Student: Which surface does this binder cover? The target is a dihydroorotate dehydrogenase catalytic domain-containing protein from Bacteroidales.

Target sequence: MYSLLIRPLTKRIADNDKASSIALRYFKFQGKIPGGRFVSRMIHGNRPGGLEREVFGLQFYNPVGLGAGLDLAGELYNDLNDLGFSFVETGPFADLASVRKAIANIQKDPQNDILAPCISGDYFRSFCLAYDFFDFFVIDISDNPDMDLFDDILDARLSYDEYKPVVVKIPEDLSSEQLDEITDYCMLNSVDGIEARSIRQIGYIHSRSGGRLPIIANCHIKTPEQAAEALESGASLIEVRMGLVRKGPRLVEQILKHLSDKNK

Starting binder: SINELYEEGKAVERELATKFPDVWEAHKAELKAMKEAIEEARRRSRGSDDVAEELVEEYLDRLRELIEEHANL

Co-folded model of the target and the binder:
């Protein structure tokens, strides 16, 4: 259905935000169809085995997640997980009001799988408000790549009974010196991972951390070969978003099959 | 290796902050300054981690000292 009705539109539209909006409307509509969740569970239950891993203390069925920028309001994560994703990064959330809306959605429909917010503003208050409702946290510092904001976030986390992973999302255009400082901070200060934007960043961070700091690859993955390359470069997890929008849910199946066949 | 020491440091720091939150609060500025010294040493080392590793060991010793001083109170 996606390939017949939606892919011709999203493939033709150059604006990523407009194409993503069309795909979002499709997934919203699909989630309302009687039996839609049952069909998605049948696809989910047929996923290839042997891709399970533990990353920063969480159990992932496979290394493939949905990147932020599609589930903007935190309302489709269960429908999107049924496409084969082991986790969903929802948002981005730039303000406290948007986080409150996502929390209300979670209270109505708790996540079946791993869910993380992408917090892109009002960091401390959003982190504290969201802590009880998500499985791990992505803090997006793309606009100001400075780790100083993490001091208060990590201190607040220490005050909670349950430890939950905190991941920093970095911009693509960083010097080696900036990557050194970010990596060292994470290794010294219990930041549990880095969401990196390029193969170069993945390899650099992996080498500097001795492979001890988990990396989420958010590096424009649109093919099974690109997914495998990111993992081979040192990532523990990968994200897709525009690949799903442009090519449809079958891309996720193709990636999972490719990774399973390679036996990596 | 320095990465192995970093992991140990995070574990001991978490123990201090969890079991003795008042001690953590009273000393976190001192501990932050020690971490900044580690980062500076590594920035200046130009490929050798020997000075930075020594400073991480001092940081670990300080964390353990704070835990031990309060474990019997």
């Amino acid at each position: 259905m996606y390939s017949l009705l939606i892919r011709p539109l999203t493939k033709r539209i150059a604006d990523n935000d407009k194409a993503s909006s069309i795909a979002l409307r499709y997934f919203k509509f699909q989630g309302k169809i009687p039996g839609g969740r049952f069909v998605s569970r049948m696809i989910h239950g047929n996923r290839p085995g042997g891709l399970e891993r533990e990353v920063f203390g969480l159990q992932f069925y496979n290394p493939v997640g949905l990147g932020a920028g599609l589930d903007l309001a935190g309302e489709l994560y269960n429908d999107l997980n049924d496409l084969g994703f082991s986790f969903v990064e929802t948002g981005p959330f730039a303000d406290l009001a948007s986080v409150r809306k996502a929390i209300a959605n979670i209270q109505k429909d708790p996540q079946n799988d791993i869910l993380a917010p992408c917090i892109s503003g009002d960091y401390f208050r959003s982190f504290c408000l969201a802590y009880d409702f998500f499985d791990f946290f992505v803090i997006d510092i793309s606009d100001n790549p400075d780790m100083d904001l993490f001091d208060d976030i990590l201190d607040a986390r220490l005050s909670y009974d349950e430890y939950k992973p905190v991941v920093v999302k970095i911009p693509e255009d960083l010097s080696s010196e900036q990557l050194d400082e970010i990596t060292d901070y994470c290794m010294l200060n219990s930041v549990d991972g880095i969401e990196a934007r390029s193969i170069r960043q993945i390899g650099y961070i992996h080498s500097r951390s001795g492979g001890r700091l988990p990396i989420i690859a958010n590096c424009h993955i649109k093919t099974p070969e690109q997914a495998a390359e990111a993992l081979e470069s040192g990532a523990s997890l990968i994200e897709v978003r525009m690949g799903l929008v442009r090519k449809g849910p079958r891309l996720v199946e193709q990636i999972l099959k490719h990774l399973s066949d390679k036996n990596k | 290796s320095i990465n192995e020491l970093y992991e140990e440091g995070k574990a001991v720091e978490r123990e201090l902050a969890t079991k003795f939150p008042d001690v953590w609060e009273a000393h976190k500025a001192e501990l932050k300054a020690m971490k900044e010294a580690i980062e500076e040493a590594r920035r200046r080392s130009r490929g050798s981690d020997d000075v930075a590793e020594e400073l991480v060991e001092e940081y670990l010793d300080r964390l353990r000292e704070l835990i031990e001083e309060h474990a019997n109170l």

Tutor: Two binder helices cover a mostly helical patch, with Met187 and Leu188 in the middle and Asp151, Asp155, Glu181, Asp184 and Arg212 around them. Residues numbered above 100 are the target's; the rest are the binder's. All structures and effects on binding here are computed estimates, not measurements.

Student: Glu39 rests against target Leu188. Is predicted binding worse or better with E39D?

Tutor: Much worse. Asp39 loses that contact and sits near Asp184, while Arg43 loses its salt bridge to Glu181. The shorter side chain probably trades useful packing for charge repulsion.

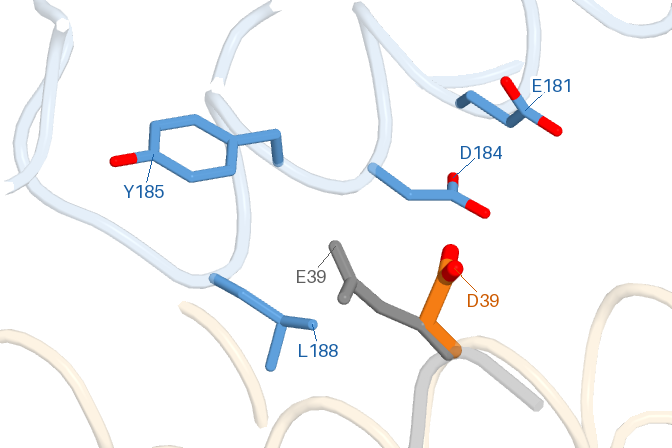
E39D beside Glu181, Asp184, Tyr185 and Leu188, with the old side chain gray, the new one orange and target residues blue. In every panel, a dashed line is a polar contact in that particular model; a bond that most other predictions lack is treated as absent in the text.

Student: Lys10 hydrogen-bonds to the Met187 backbone and touches Met187, Leu188 and Ser190; Glu25 lies near Asp155. Is K10R+E25Q likely to strengthen predicted binding?

Tutor: Yes, likely, and this mutant becomes the baseline. Arg10 keeps lysine's contacts, and Gln25 hydrogen-bonds to Asp155. Replacing repulsion with a hydrogen bond is a plausible explanation, though neither substitution is tested alone.

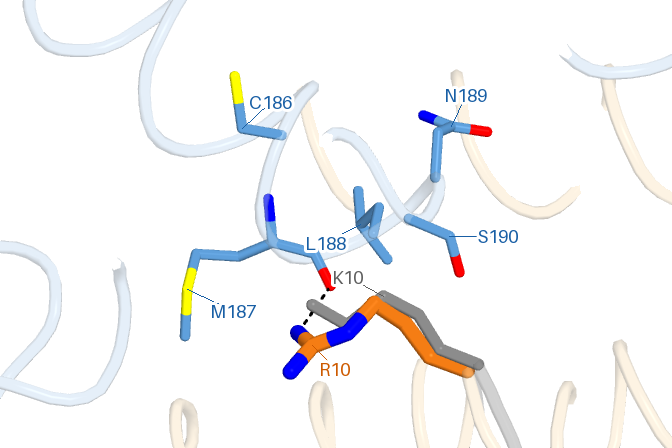
K10R with target residues Cys186 through Ser190.

Student: Asn3 touches Met187 and Ser209 and hydrogen-bonds to the backbone of Arg208 and Ser209; Glu7 pairs with Arg212. Does N3M+E7Q do anything to predicted binding?

Tutor: Yes, it weakens it. Met3 lies against Ser209 and Arg212 but cannot make those hydrogen bonds, and neutral Gln7 only grazes Arg212. The Arg43 salt bridge also goes. Any of these polar losses could contribute.

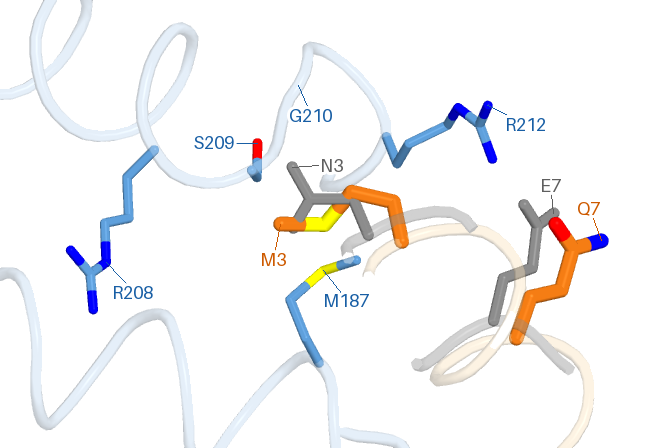
N3M+E7Q near Met187, Arg208, Ser209 and Arg212.

Student: Ala17 meets Leu158, and Ile38 meets Leu188. Would one expect A17L+I38Y to bind less well than the baseline?

Tutor: Yes, far weaker binding is predicted. No reliable bound arrangement emerges, so there are no contacts to interpret. Either larger side chain might crowd the interface.

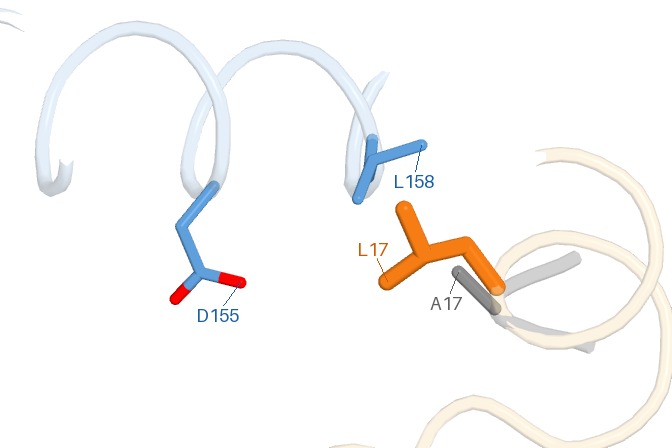
A17L overlaid on the earlier pose, beside Asp155 and Leu158.

Student: Lys28 forms a salt bridge with Asp155. Is K28N predicted to make this a weaker binder?

Tutor: Yes, weaker in the prediction. Short, neutral Asn28 finds no steady partner, and Trp24 and Gln25 lose their hydrogen bonds to Asp155 too. Lysine seems to hold this polar cluster together.

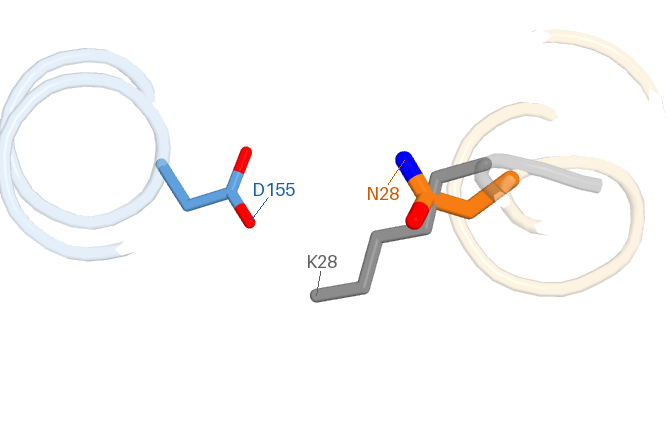
K28N with target Asp155.

Student: Glu4 and Glu7 both form salt bridges with Arg212. Where does E4D+E7D land relative to the baseline?

Tutor: Above it in predicted binding, so both substitutions are carried forward. The aspartates keep both bridges, and Asn3 now touches Arg212 as well. Shorter acids may hold that arginine closer.

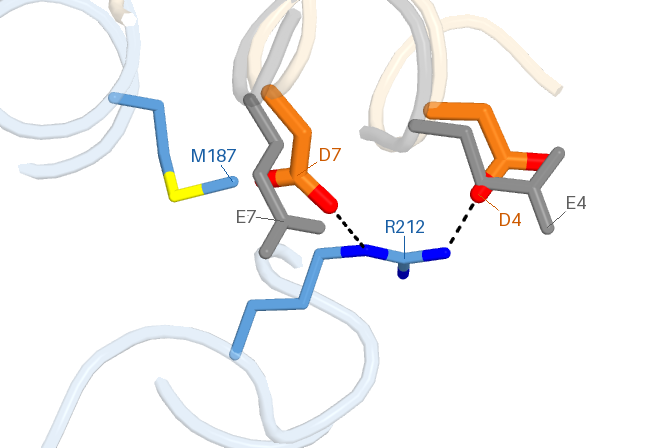
E4D+E7D near Met187 and Arg212.

Student: Arg10 bonds to the Met187 backbone and touches Met187 and Ser190, while Arg14 lies against Tyr163. Is modelled binding worse or better with R10L+R14K?

Tutor: Much worse, with no convincing placement on the target. Leucine's side chain cannot donate a hydrogen bond, which may matter, but Lys14 could share the blame.

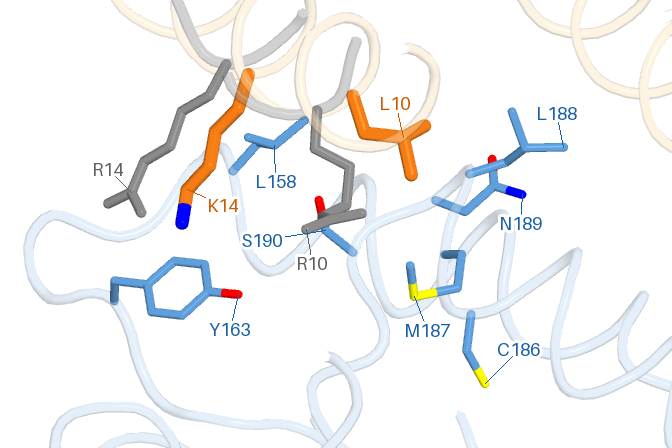
R10L+R14K overlaid on the earlier pose, near Leu158, Tyr163, Met187 and Ser190.

Student: Asp7 pairs with Arg212; Arg42 pairs with Asp184 and leans on the like-charged Arg208. Is D7S+R42Y likely to strengthen computed binding?

Tutor: No, it probably weakens it greatly. The complex becomes uncertain. Both substitutions remove a salt-bridging charge, and their costs cannot be separated.

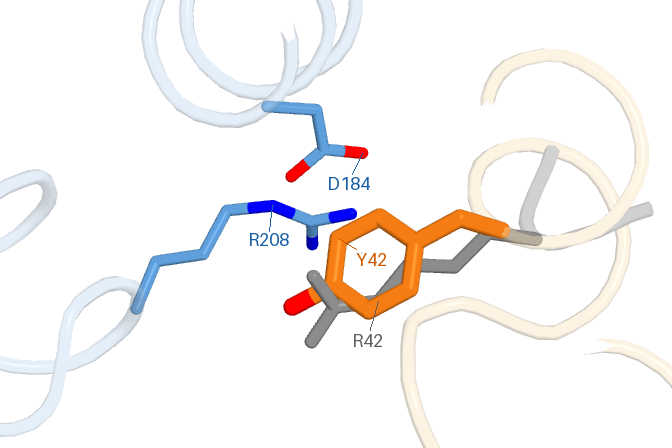
R42Y overlaid on the earlier pose, beside Asp184 and Arg208.

Student: Take Asp7, Arg212's partner, together with Ile38, which touches Leu188. Does D7L+I38L affect predicted binding at all?

Tutor: Yes, it weakens it sharply. Leu7 settles against Met187 and Arg212, and Leu38 still reaches Leu188. Nonpolar contact may be a poor replacement for the salt bridge, though the altered branching at 38 could also hurt.

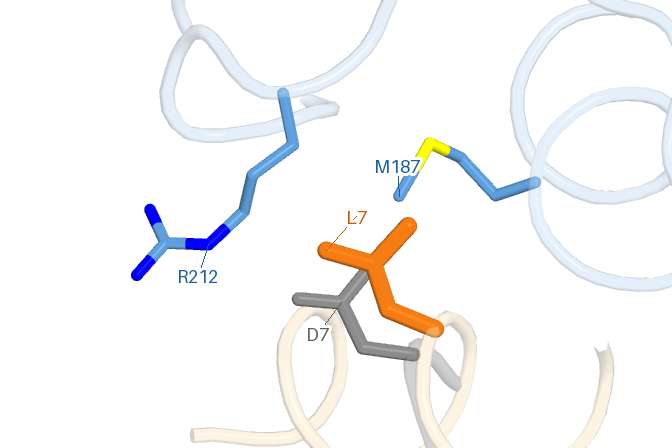
D7L near Met187 and Arg212.

Student: Glu39 still touches only Leu188. Is the E39M mutant expected to bind less well than the baseline?

Tutor: No, better binding is predicted, and this becomes the baseline. Met39 spreads across Glu181, Asp184, Tyr185 and Leu188. A long, uncharged side chain presumably fills this space without repelling the acids, consistent with aspartate's poor showing.

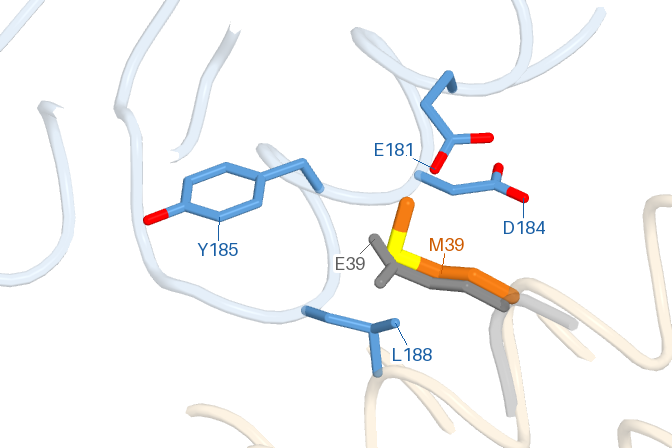
E39M among Glu181, Asp184, Tyr185 and Leu188.

Student: Glu13 just brushes Leu188, and Ile38 sits against it. Is E13L+I38Y expected to make a weaker binder?

Tutor: Yes, a far weaker one is predicted. Leu13 reaches Leu158 and Tyr38 keeps Leu188, but hydrogen bonds vanish from Asn3 to Arg208 and from Trp24 and Gln25 to Asp155. Glu36 also approaches the like-charged Asp151. Such scattered changes suggest that added bulk shifts the binder.

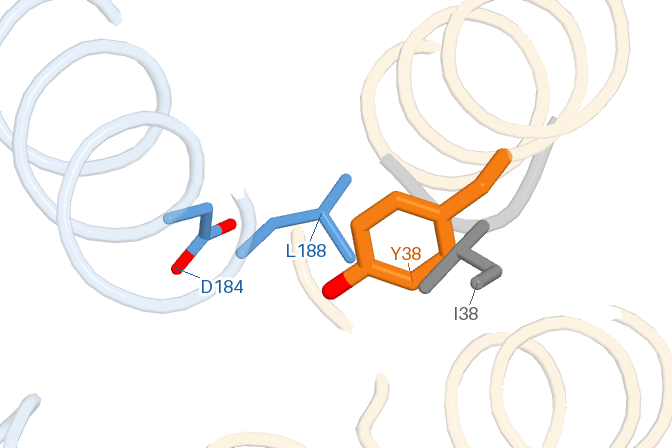
I38Y beside Asp184 and Leu188.

Student: Arg10 holds the Met187 backbone, and Arg42 pairs with Asp184. Where does R10E+R42K land against the baseline?

Tutor: Far below it in the prediction, without a trustworthy binding mode. Glutamate cannot donate a hydrogen bond to a backbone carbonyl, and lysine may fit Asp184 less well; either could be responsible.

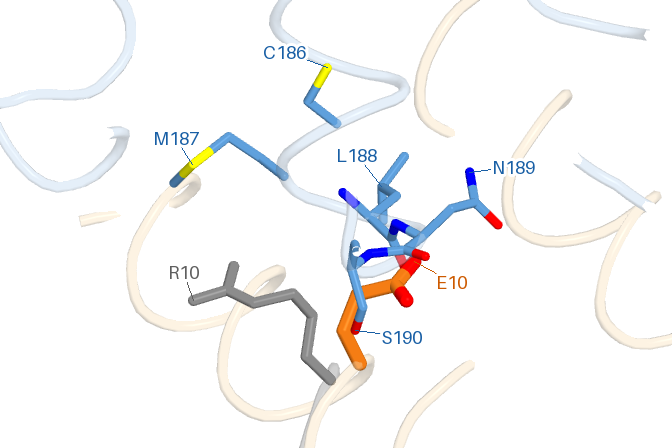
R10E overlaid on the earlier pose, with Cys186 through Ser190.

Student: Now Arg10 alone, with its contacts to Met187 and Ser190. Is computed binding worse or better with R10T?

Tutor: Worse. Thr10 touches only Leu188, and the backbone hydrogen bond is gone. This isolates the position and suggests it needs a long donor, such as arginine or lysine.

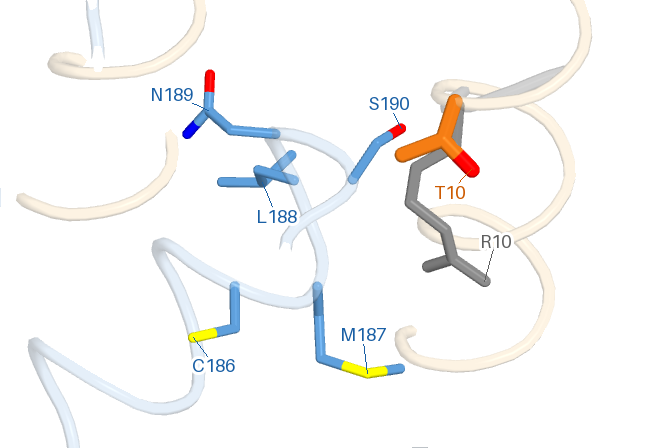
R10T with target residues Cys186 through Ser190.

Student: Lys35 lies against Leu188 and hydrogen-bonds to Asn189; Met39 covers Glu181, Asp184, Tyr185 and Leu188. Is K35R+M39Q likely to strengthen modelled binding?

Tutor: No, it probably weakens it severely, and no dependable complex appears. Arginine's broader tip may not fit by Asn189, or polar glutamine may pack less well than methionine.

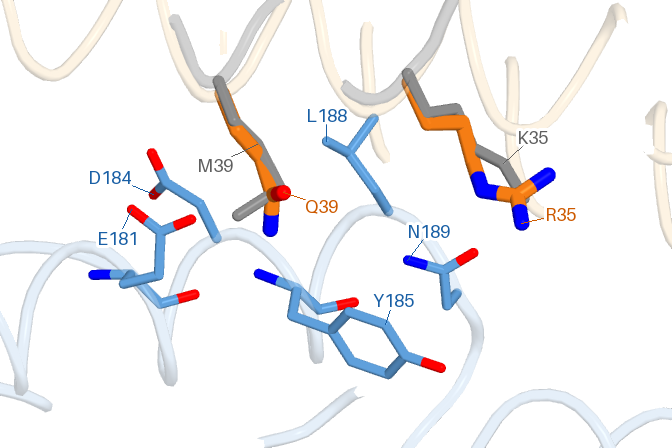
K35R+M39Q overlaid on the earlier pose, near Asp184, Tyr185, Leu188 and Asn189.

Student: Tyr6 contacts Asp184, Met187 and Leu188, while Glu13 skims Leu188. Does Y6F+E13H do anything to predicted binding?

Tutor: Not really, so the baseline stays. Phe6 keeps Met187 and Leu188, and His13 only grazes Leu158. The ring at 6 appears to matter more than its hydroxyl.

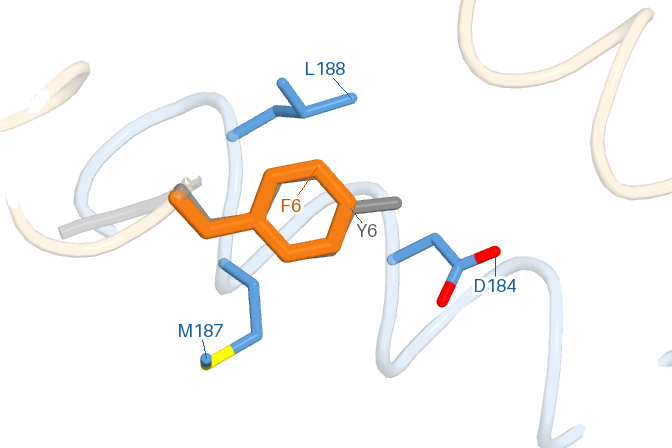
Y6F near Asp184, Met187 and Leu188.

Student: Arg14 touches Tyr163, and Met39 spans Glu181, Asp184, Tyr185 and Leu188. Would one expect R14M+M39F to bind less well?

Tutor: No, comparable binding is expected, and the baseline stands. Met14 meets Leu158 instead, and Phe39 keeps all of methionine's partners but Glu181. Tyr6 gains a hydrogen bond to Asp184, while Ile38 loses Leu188. Gains and losses may cancel.

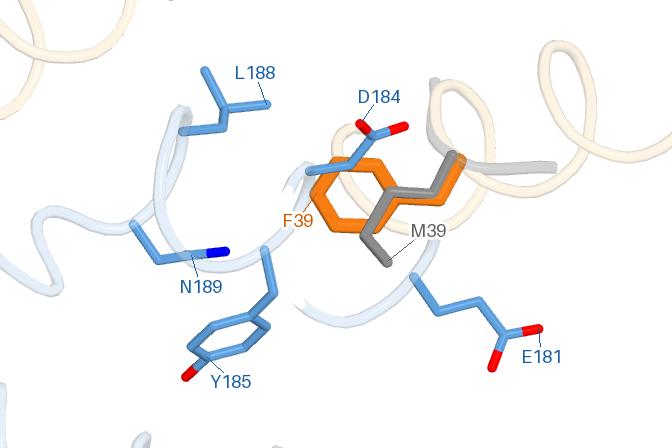
M39F among Glu181, Asp184, Tyr185 and Leu188.

Student: Lys32 touches Asp151 and forms a salt bridge with it. Is K32R predicted to make a weaker binder?

Tutor: No, predicted binding is about unchanged, and lysine stays. Arg32 still touches Asp151 but hydrogen-bonds to its backbone instead, apparently an even exchange.

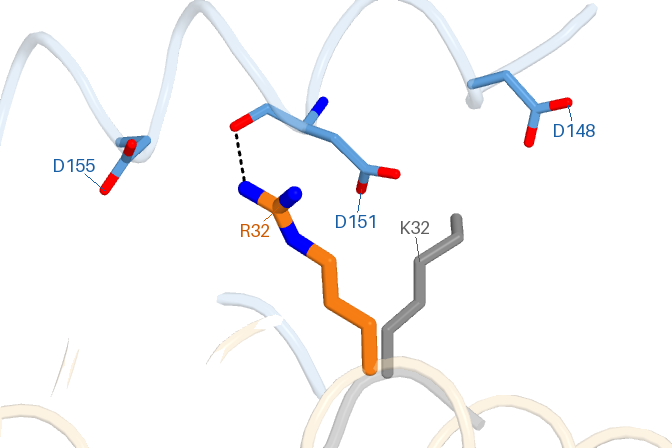
K32R near Asp148, Asp151 and Asp155.

Student: Arg10 bonds to the Met187 backbone, and Lys35 to Asn189 while touching Leu188. Where does R10K+K35E land?

Tutor: Far below the baseline in the prediction, with no well-defined complex. Lys10 made its backbone bond in the starting design, so suspicion falls on reversing the charge at 35 against a largely acidic surface, though that substitution is never isolated.

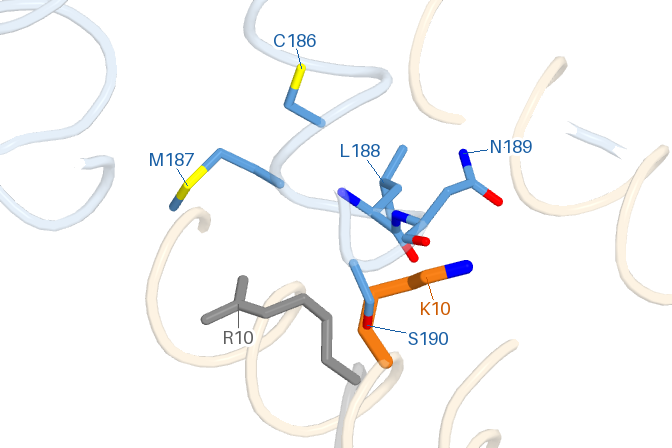
R10K overlaid on the earlier pose, with Cys186 through Ser190.

Student: Which design is best overall, and what does this target want?

Tutor: The one carrying E4D+E7D+K10R+E25Q+E39M, predicted to bind far better than the start, with a confidently modelled interface.

Final sequence: SINDLYDEGRAVERELATKFPDVWQAHKAELKAMKEAIMEARRRSRGSDDVAEELVEEYLDRLRELIEEHANL

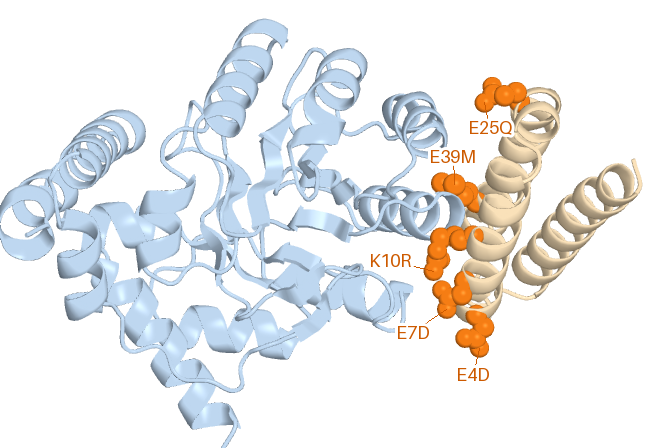
The final complex, with the target pale blue, the binder pale orange and side chains that differ from the start as orange spheres.

The predictions favor nonpolar cover over Met187 and Leu188: an aromatic ring at binder position 6, isoleucine at 38 and a large uncharged side chain at 39, with methionine the best supported. They also favor a long donor at 10 for the Met187 backbone, and Lys28, alongside Trp24 and Gln25, at Asp155.

Evidence from paired substitutions supports aspartates at 4 and 7 for Arg212, Asn3 for the Arg208 and Ser209 backbone, Lys35 for Asn189 and Arg42 for Asp184. Position 32 accepts lysine or arginine.

The predictions disfavor acids facing the target's acids, short side chains at 10, 28 or 39 and, less certainly, removing the charge at 7 or adding bulk at 38.